# A helical minibinder for the dioxygenase BphC

The surface covered by this binder is a hydrophobic patch, formed by strand, loop and helix residues and bordered by prolines and charged side chains. It belongs to the manganese-dependent 2,3-dihydroxybiphenyl 1,2-dioxygenase BphC. All structures and outcomes here are computed predictions about the interface, untested by experiment.

Target sequence: MTAEIAKFGHIALITPNLEKSVWFFRDIVGLEEVDRQGDTIFLRAWGDWEHHTLSLTPGNRARVDHIAWRTKRPEDVETFAEQLKAKGTEVQWIEPGEEKGQGKAIRFRLPNGYPFEIYYDVEKPKAPEGKKSRLKNNVYRPSYGIAPRRIDHVNVWTTNPSEIHQWLKDNMGFKMREYIRLNNGFVAGGWMSVTPLVHDIGVMVDPKGQPNRLHHFAYYLDNVTDILRAADILREHDITIEMGGPGRHGISQAFFLYVKDPGSGHRLELFSGGYLIFDPDWEPIEWQEHELQEGLIWYGPEMKPGGPMDDTTEC

Starting binder, 105 residues: SPEIRQLLQRIEQLLQRARERIERGDLDEAIEELLRALREILQALEEALERNPEDERIRNLLYSLFWAITLAQMIIKRGDYDEAIRFLMELLREILQALEEALES

Predicted structure:
């Protein structure tokens, strides 16, 4: 049996302003605070069937502690560890309970330095006393905040995306779904998945030549109108909506809204729609240089409010 | 390296001409000067990579520059000249800083 990744499970972020970041993710975005461990706060989207989808740890600057991928089978964690070690990757074991709500895991860095984690065992959501949902597998959608259903994907920047695309394909079974090829043949970005999503991860070239930066991670909203409601909530609290408002990508065909956490500068994408890929013979979509406007912004806001050099955190 | 130092001097001159054009409101000419500066950097990086194909710093700068020029051209195509100039000026400053760092190492 080949070891397999099942999904993007959670992201662990470091913030220089924990109180502000918790206010943003818990109170504005509407993620449920599910646990604490030391100074780390664990949050989850109401529809995710995992202990947490986000953790926030205080630090002296914004960083990414790890990007975590759940395996298909419990034994796959050990198999990934063995395969990575055989290829010369340094692997750190994380003992059960070292991360709250999670069993054993491995942590390692991709060739460009992205901090990844692979795990399987994870505690499932538990309703507070007297608040179990009659829908059984969820607590309930909160009546406050934006209230996204689930974590969706991550987008990261690097110096040579093709190297990382190949590494993900060879070592974690990701498949290319859509990519950008410039006139000179350079692949500037690719959107890859192990799920039916168009992307569990997007890997783009960094316009500043940095090796490992996080551009955004995304939460999914069930309805496109929820993105409009999110925009209202953000404006009510004077939180800047990046790129001037919601729009639609040609890549993935999804509706989007970008916003930075005011406590850390980590970028969140609120994401809705997008097509699904169930067909095993899917052929990747190529976007050529003259098509990039439509690929990135089908319609809606300007490319970005501060220009394409408006970056976020490094790992 | 004398080649990198000469390139830095030429780029600074092109940046100065671009600033003067911006002050006069000659936005099209300012963009042309900034794009010319980027093309000179591209050519120099390609030549340096040919001489030393394993230089990861040069390769990384070249890749980031391909993408950044593509983004700038998208902004220009939309007619957003003030944003394109702001983007190109910031890009050139960061590249100059990276080249200066390479020169000192």
């Amino acid at each position: 049996m080949t070891a397999e990744i099942a999904k993007f499970g959670h992201i662990a972020l470091i913030t220089p302003n924990l109180e502000k970041s918790v206010w943003f993710f818990r109170d504005i975005v509407g993620l449920e605070e599910v646990d604490r461990q030391g100074d780390t706060i664990f949050l989850r989207a109401w529809g995710d069937w995992e202990h947490h989808t986000l953790s926030l740890t205080p630090g002296n600057r914004a960083r990414v502690d790890h990007i975590a991928w759940r395996t298909k089978r419990p034994e796959d964690v050990e198999t990934f560890a063995e395969q990575l070690k055989a290829k010369g990757t340094e692997v750190q074991w994380i003992e059960p309970g070292e991360e709250k709500g999670q069993g054993k895991a491995i942590r390692f860095r991709l060739p460009n330095g992205y901090p990844f984690e692979i795990y399987y065992d994870v505690e499932k959501p538990k309703a507070p006393e007297g608040k179990k949902s009659r829908l059984k597998n969820n607590v309930y959608r909160p009546s406050y905040g934006i209230a996204p259903r689930r974590i969706d994907h991550v987008n990261v920047w690097t110096t040579n995306p093709s190297e990382i695309h190949q590494w993900l394909k060879d070592n974690m079974g990701f498949k290319m779904r859509e990519y950008i090829r410039l006139n000179n043949g350079f692949v500037a970005g690719g959107w890859m998945s192990v799920t039916p999503l168009v992307h569990d991860i997007g890997v783009m070239v960094d316009p500043k030549g940095q090796p490992n930066r996080l551009h955004h991670f995304a939460y999914y909203l069930d309805n496109v109108t929820d993105i409009l409601r999110a925009a209202d909530i953000l404006r009510e609290h004077d939180i800047t909506i990046e790129m001037g408002g919601p729009g639609r990508h040609g890549i993935s065909q999804a509706f989007f809204l970008y916003v930075k956490d005011p406590g850390s500068g980590h970028r969140l994408e609120l994401f809705s729609g997008g097509y699904l890929i169930f067909d095993p013979d899917w052929e990747p979509i190529e976007w050529q240089e003259h098509e990039l406007q439509e690929g990135l912004i089908w319609y809606g806001p300007e490319m970005k409010p501060g220009g394409p050099m408006d970056d976020t955190t490094e790992c | 390296s004398p080649e990198i130092r000469q390139l830095l001097q030429r780029i600074e001159q092109l940046l100065q001409r671009a600033r003067e054009r911006i002050e006069r409101g000659d936005l099209d000419e300012a963009i042309e000067e900034l794009l010319r500066a980027l093309r000179e950097i591209l050519q120099a990086l390609e030549e340096a990579l040919e001489r030393n194909p394993e230089d990861e710093r040069i390769r990384n700068l070249l890749y980031s520059l391909f993408w950044a020029i593509t983004l700038a051209q998208m902004i220009i195509k939309r007619g957003d000249y003030d944003e394109a100039i702001r983007f190109l000026m910031e890009l050139l400053r960061e590249i100059l800083q990276a080249l200066e760092e390479a020169l000192e190492s």

The binder meets the target mainly through helix 3. Its W67 lies among target residues I180, L182, A188, M204, V205, P207 and L292. Nearby, binder Y63 and F66 rest against target F186, and binder M74 covers target L292 and Q293. Each mutant is compared with the baseline, meaning the best design so far.

## Mutant 1: D80H

Under D80H, the interface is predicted to become neither stronger nor weaker. D80, in a binder loop, places a negative charge near target E302, and histidine replaces that repulsion with a hydrogen bond. However, among other shifts, binder R78 loses its salt bridge to E302, so gains and losses may cancel. The baseline keeps D80.

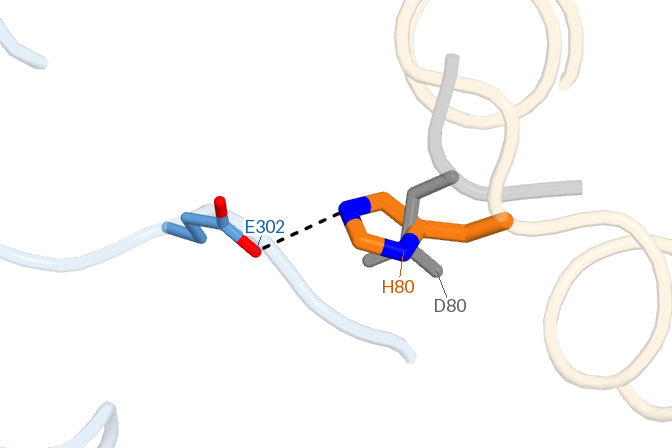
D80H is shown beside target E302, with the old side chain gray, the new one orange and the target blue. Only one of the repeated predictions is pictured each time, with dashes for its possible hydrogen bonds; some don't hold up in repeat predictions, and the text doesn't count them.

## Mutant 2: F87L

The modeled complex suggests that F87L loosens binding. F87, on binder helix 4, has no consistent target contact in the baseline, and the mutant cannot be placed reliably, so contacts do not explain the loss. The aromatic ring may support the binder's own packing. F87 stays.

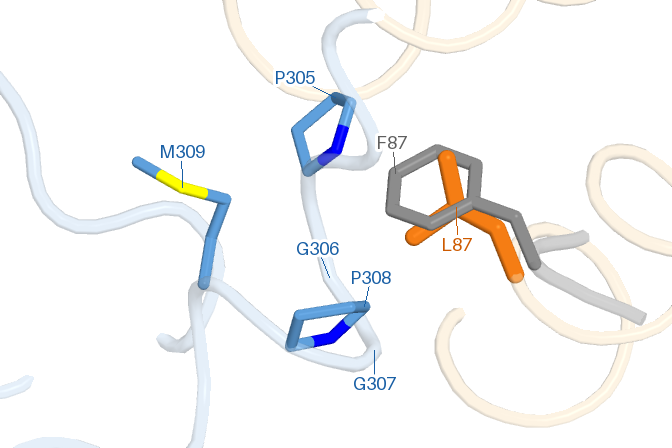
F87L is shown with target P305, G306, G307, P308 and M309.

## Mutant 3: Q73K

The Q73K mutant's predicted affinity increases greatly. On helix 3, both glutamine and lysine only graze target E289, so no new contact accounts for the gain. A reasonable inference is that the positive lysine attracts the negative glutamate, an effect that needs no tight packing. Q73K enters the baseline.

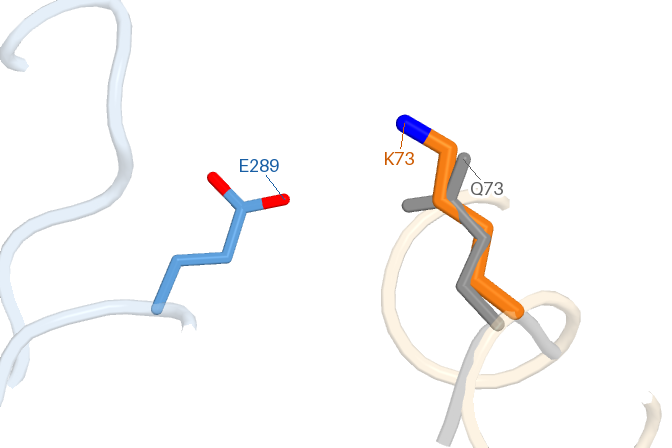
Q73K is shown with target E289.

## Mutant 4: T70Y and R78V

Under T70Y and R78V, the interface is expected to become much weaker. In the baseline, binder T70 touches target E289, while R78, farther along helix 3, forms a salt bridge with target E302 and a hydrogen bond to the M303 backbone. The mutant has no dependable binding geometry. Tyrosine may crowd its site, and valine can make neither of arginine's polar interactions, but the two effects cannot be separated. Both edits are dropped.

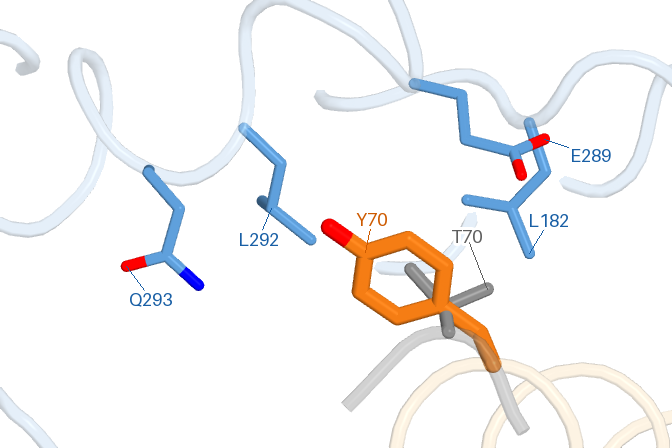
T70Y is shown with target L182, E289, L292 and Q293.

## Mutant 5: T70G and L91V

Modeling suggests that T70G with L91V greatly loosens binding. Glycine removes the side chain that meets target E289, and valine shortens a helix 4 residue that only brushes target P207. The binder's placement becomes uncertain. Both replacements favor helices less than the residues they displace, so a less stable fold is one possible cause. Neither is kept.

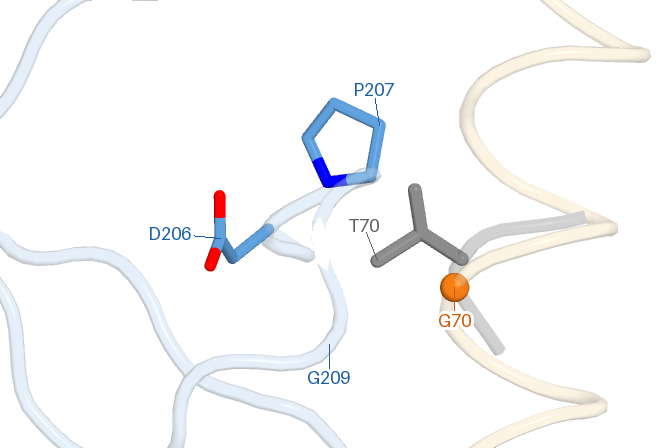
T70G is shown with target D206, P207 and G209, with the old binder laid onto the new pose.

## Mutant 6: N60Q

The N60Q mutant's predicted affinity decreases sharply. N60, early in binder helix 3, lies against target T159. Glutamine retains the amide but carries it one methylene farther out, perhaps to a spot that suits it poorly. With no reliable model of this complex, the explanation is tentative. The baseline is unchanged.

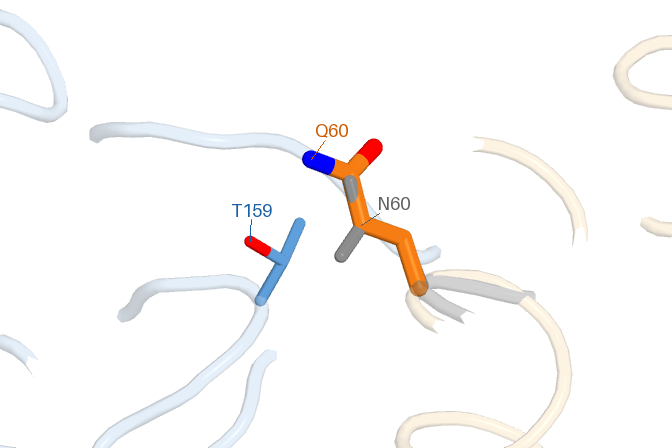
N60Q is shown with target T159.

## Mutant 7: N60S and T70A

Under N60S and T70A, the predicted interface becomes stronger. Serine preserves the contact with target T159 and adds a hydrogen bond to the G209 backbone. Alanine still meets target E289 and now touches the hydrophobic L182. Elsewhere, binder K73 forms a salt bridge with E289 and binder K77 hydrogen-bonds to the target H290 backbone, although binder E94 no longer lies against target K208.

The smaller side chains may let helix 3 seat more closely, and alanine generally stabilizes helices. Neither edit can be credited alone, and both are carried forward.

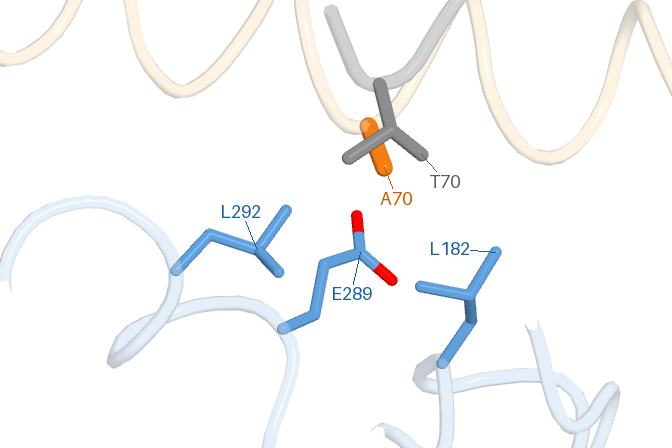
T70A is shown with target L182, E289 and L292.

## Mutant 8: S64H and A70G

The model suggests that S64H with A70G loosens binding severely. In the baseline, S64 on helix 3 rests on target P207, and A70 meets target L182 and E289. The mutant's contacts are too uncertain to interpret. A rigid ring may fit poorly against the proline, while glycine gives up alanine's methyl group and helical preference. Both edits are discarded.

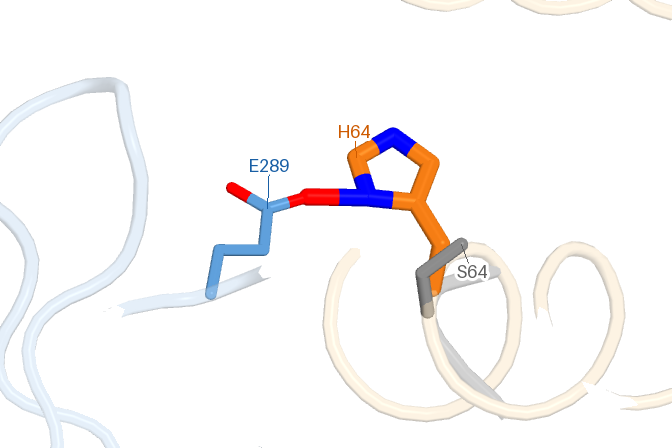
S64H is shown with target E289, with the old binder superimposed on the new pose.

## Mutant 9: Y63W and W67V

Predicted affinity falls steeply with Y63W and W67V. Binder Y63 normally covers target N160 and F186, and W67 fills the central hydrophobic patch. No convincing arrangement emerges for the mutant. Valine is probably too small to replace the indole ring, although the larger ring at position 63 may contribute to the loss. The baseline retains Y63 and W67.

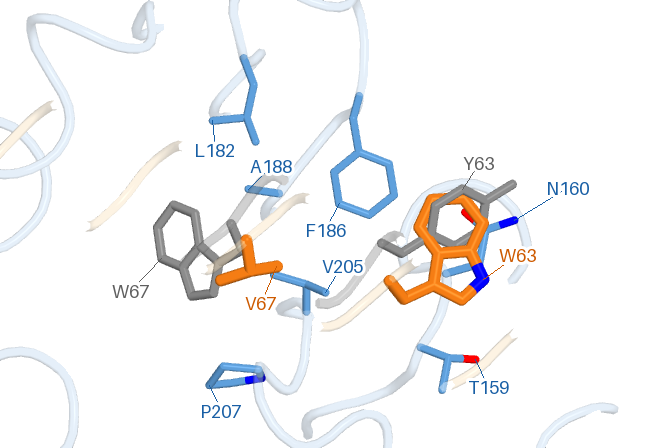
W67V and Y63W are shown with target T159, N160, L182, F186, A188, V205 and P207.

## Mutant 10: S64F and K77T

Under S64F and K77T, the computed interface becomes much weaker. Phenylalanine extends serine's contact with target P207 to K208, but threonine loses lysine's hydrogen bond to the target H290 backbone. The bond from binder S60 to target G209 and the salt bridge from binder K73 to target E289 also disappear. New packing elsewhere apparently cannot repay these polar losses. Neither edit is retained.

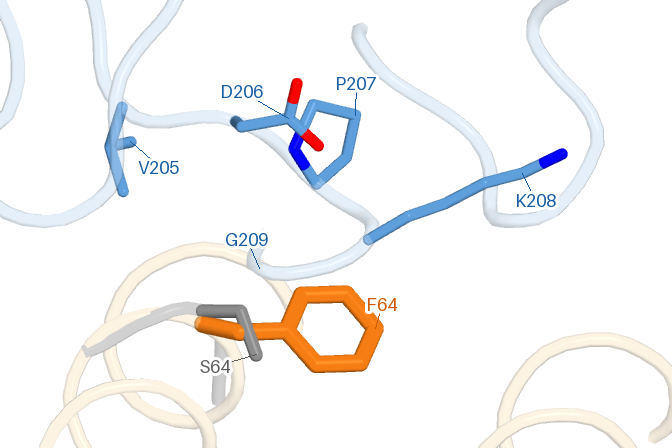
S64F is shown with target V205, D206, P207, K208 and G209.

## Mutant 11: S64R and I75M

The modeled complex suggests that S64R with I75M tightens binding slightly. Where serine touches only target P207, arginine lies along P207 and K208 and hydrogen-bonds to the P207 backbone. Its flexible stem and polar tip may suit this loop better than a ring does. On helix 3, methionine meets target P305 just as isoleucine does. The gain belongs to the pair, and both join the baseline.

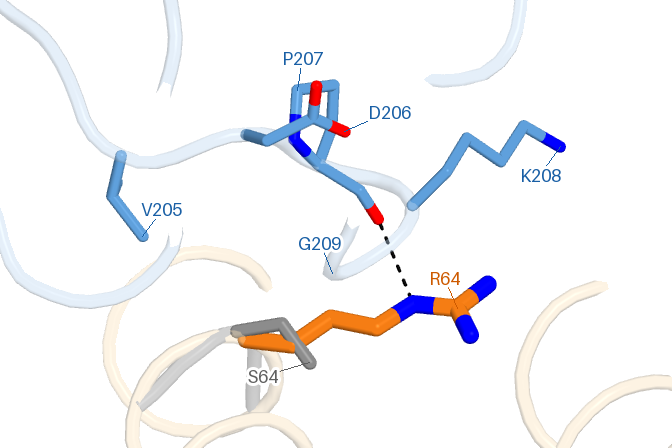
S64R is shown with target V205, D206, P207, K208 and G209.

## Mutant 12: E94Y

The E94Y mutant's predicted affinity decreases greatly. E94, on binder helix 4, has no persistent target contact in this baseline, whereas tyrosine reaches target K208. Other contacts appear too, but binder S60 loses its bond to target G209, and binder L71 and M75 leave target P305. The ring may shift the whole binder, showing how a local gain can carry a distant cost. E94 stays.

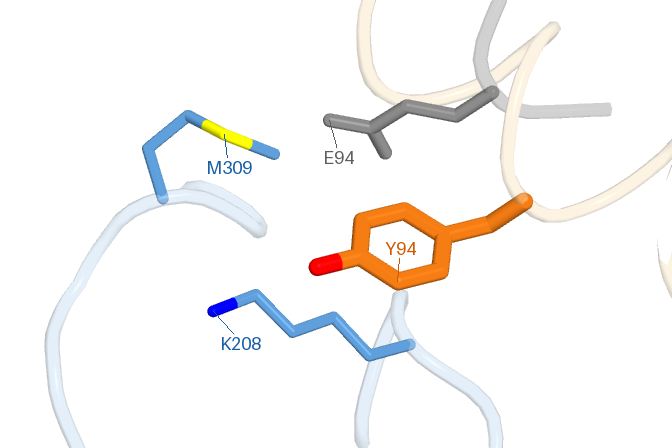
E94Y is shown with target K208 and M309.

## Mutant 13: S60N and Y63M

Under S60N and Y63M, the interface is predicted to become far weaker. Asparagine still touches target T159 but lacks serine's bond to G209. Methionine keeps tyrosine's contact with target F186 and exchanges N160 for V205. Despite new backbone hydrogen bonds elsewhere, binder A70 separates from target L182, and binder L71 and M75 from target P305, suggesting a less favorable seating of the helix. Both edits are set aside.

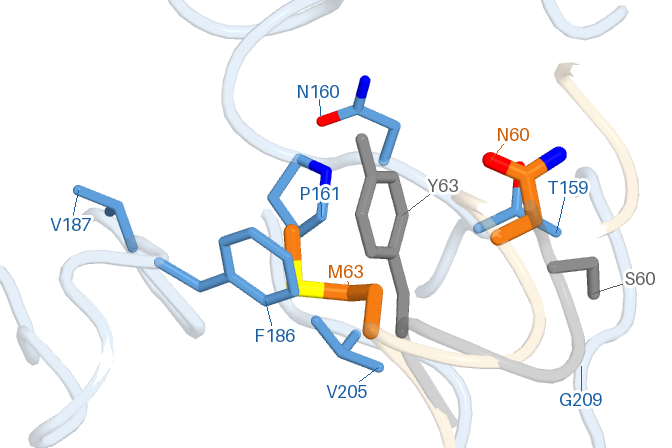
Y63M and S60N are shown with target T159, N160, P161, F186, V187, V205 and G209.

## Mutant 14: S60R and E94D

The modeled complex suggests that S60R with E94D leaves binding about the same. Arginine stays against target T159 without the G209 bond, and neither acid at binder position 94 engages the target consistently. Binder W67 loses target I180, while binder F66 and E83 gain target N184 and K304, respectively, perhaps in compensation. Since arginine is tolerated here, size alone cannot explain the results at position 60. The baseline stands.

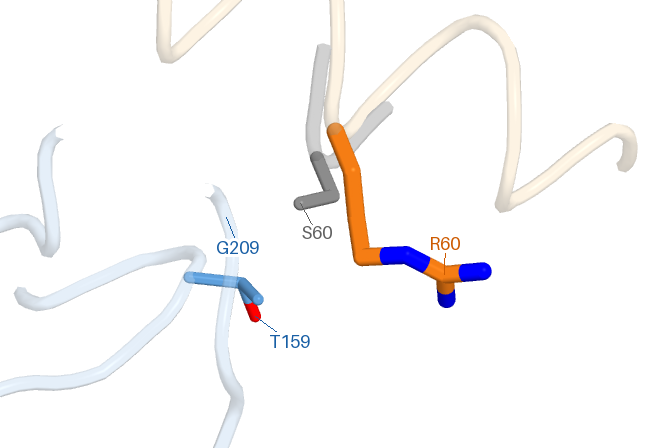
S60R is shown with target T159 and G209.

## What the target favors

The best design carries N60S, S64R, T70A, Q73K and I75M. Its interface is modeled with confidence, and it is predicted to bind far better than the starting binder.

Final sequence: SPEIRQLLQRIEQLLQRARERIERGDLDEAIEELLRALREILQALEEALERNPEDERIRSLLYRLFWAIALAKMMIKRGDYDEAIRFLMELLREILQALEEALES

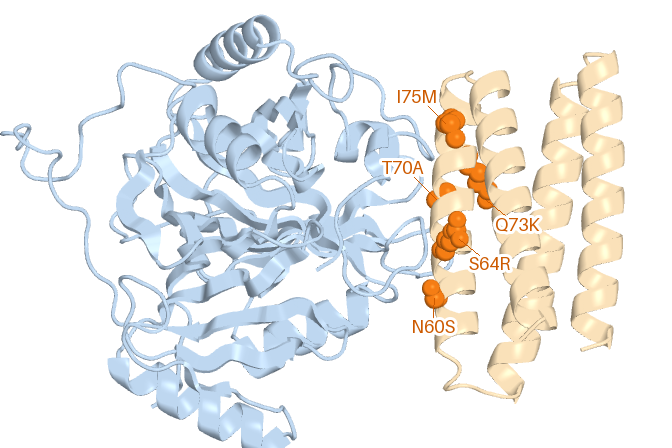
The final complex is shown with the target pale blue, the binder pale orange and side chains that differ from the start as orange spheres.

The predictions favor a helix with an aromatic center: binder W67 in the hydrophobic patch, with Y63 and F66 against target F186. Further nonpolar packing comes from binder M74 against target L292, and from binder L71, M75 and F87 around target P305.

Around this center, they favor positive charges and hydrogen-bond donors. The clearest case is binder K73 facing target E289, the only gain isolated by a single edit. Binder R78 pairs with target E302, while binder S60, R64 and K77 reach the target backbone at G209, P207 and H290. Alanine appears to suit position 70. Support for these latter choices comes from paired edits.

The predictions disfavor glutamine at binder position 60, leucine at 87 and tyrosine at 94. With less certainty about which edit is responsible, they also disfavor glycine or tyrosine at 70, rings at 64, and the tested replacements of Y63, W67, K77 and R78. Added bulk appears unhelpful when it displaces the contacts that already hold the helix in place.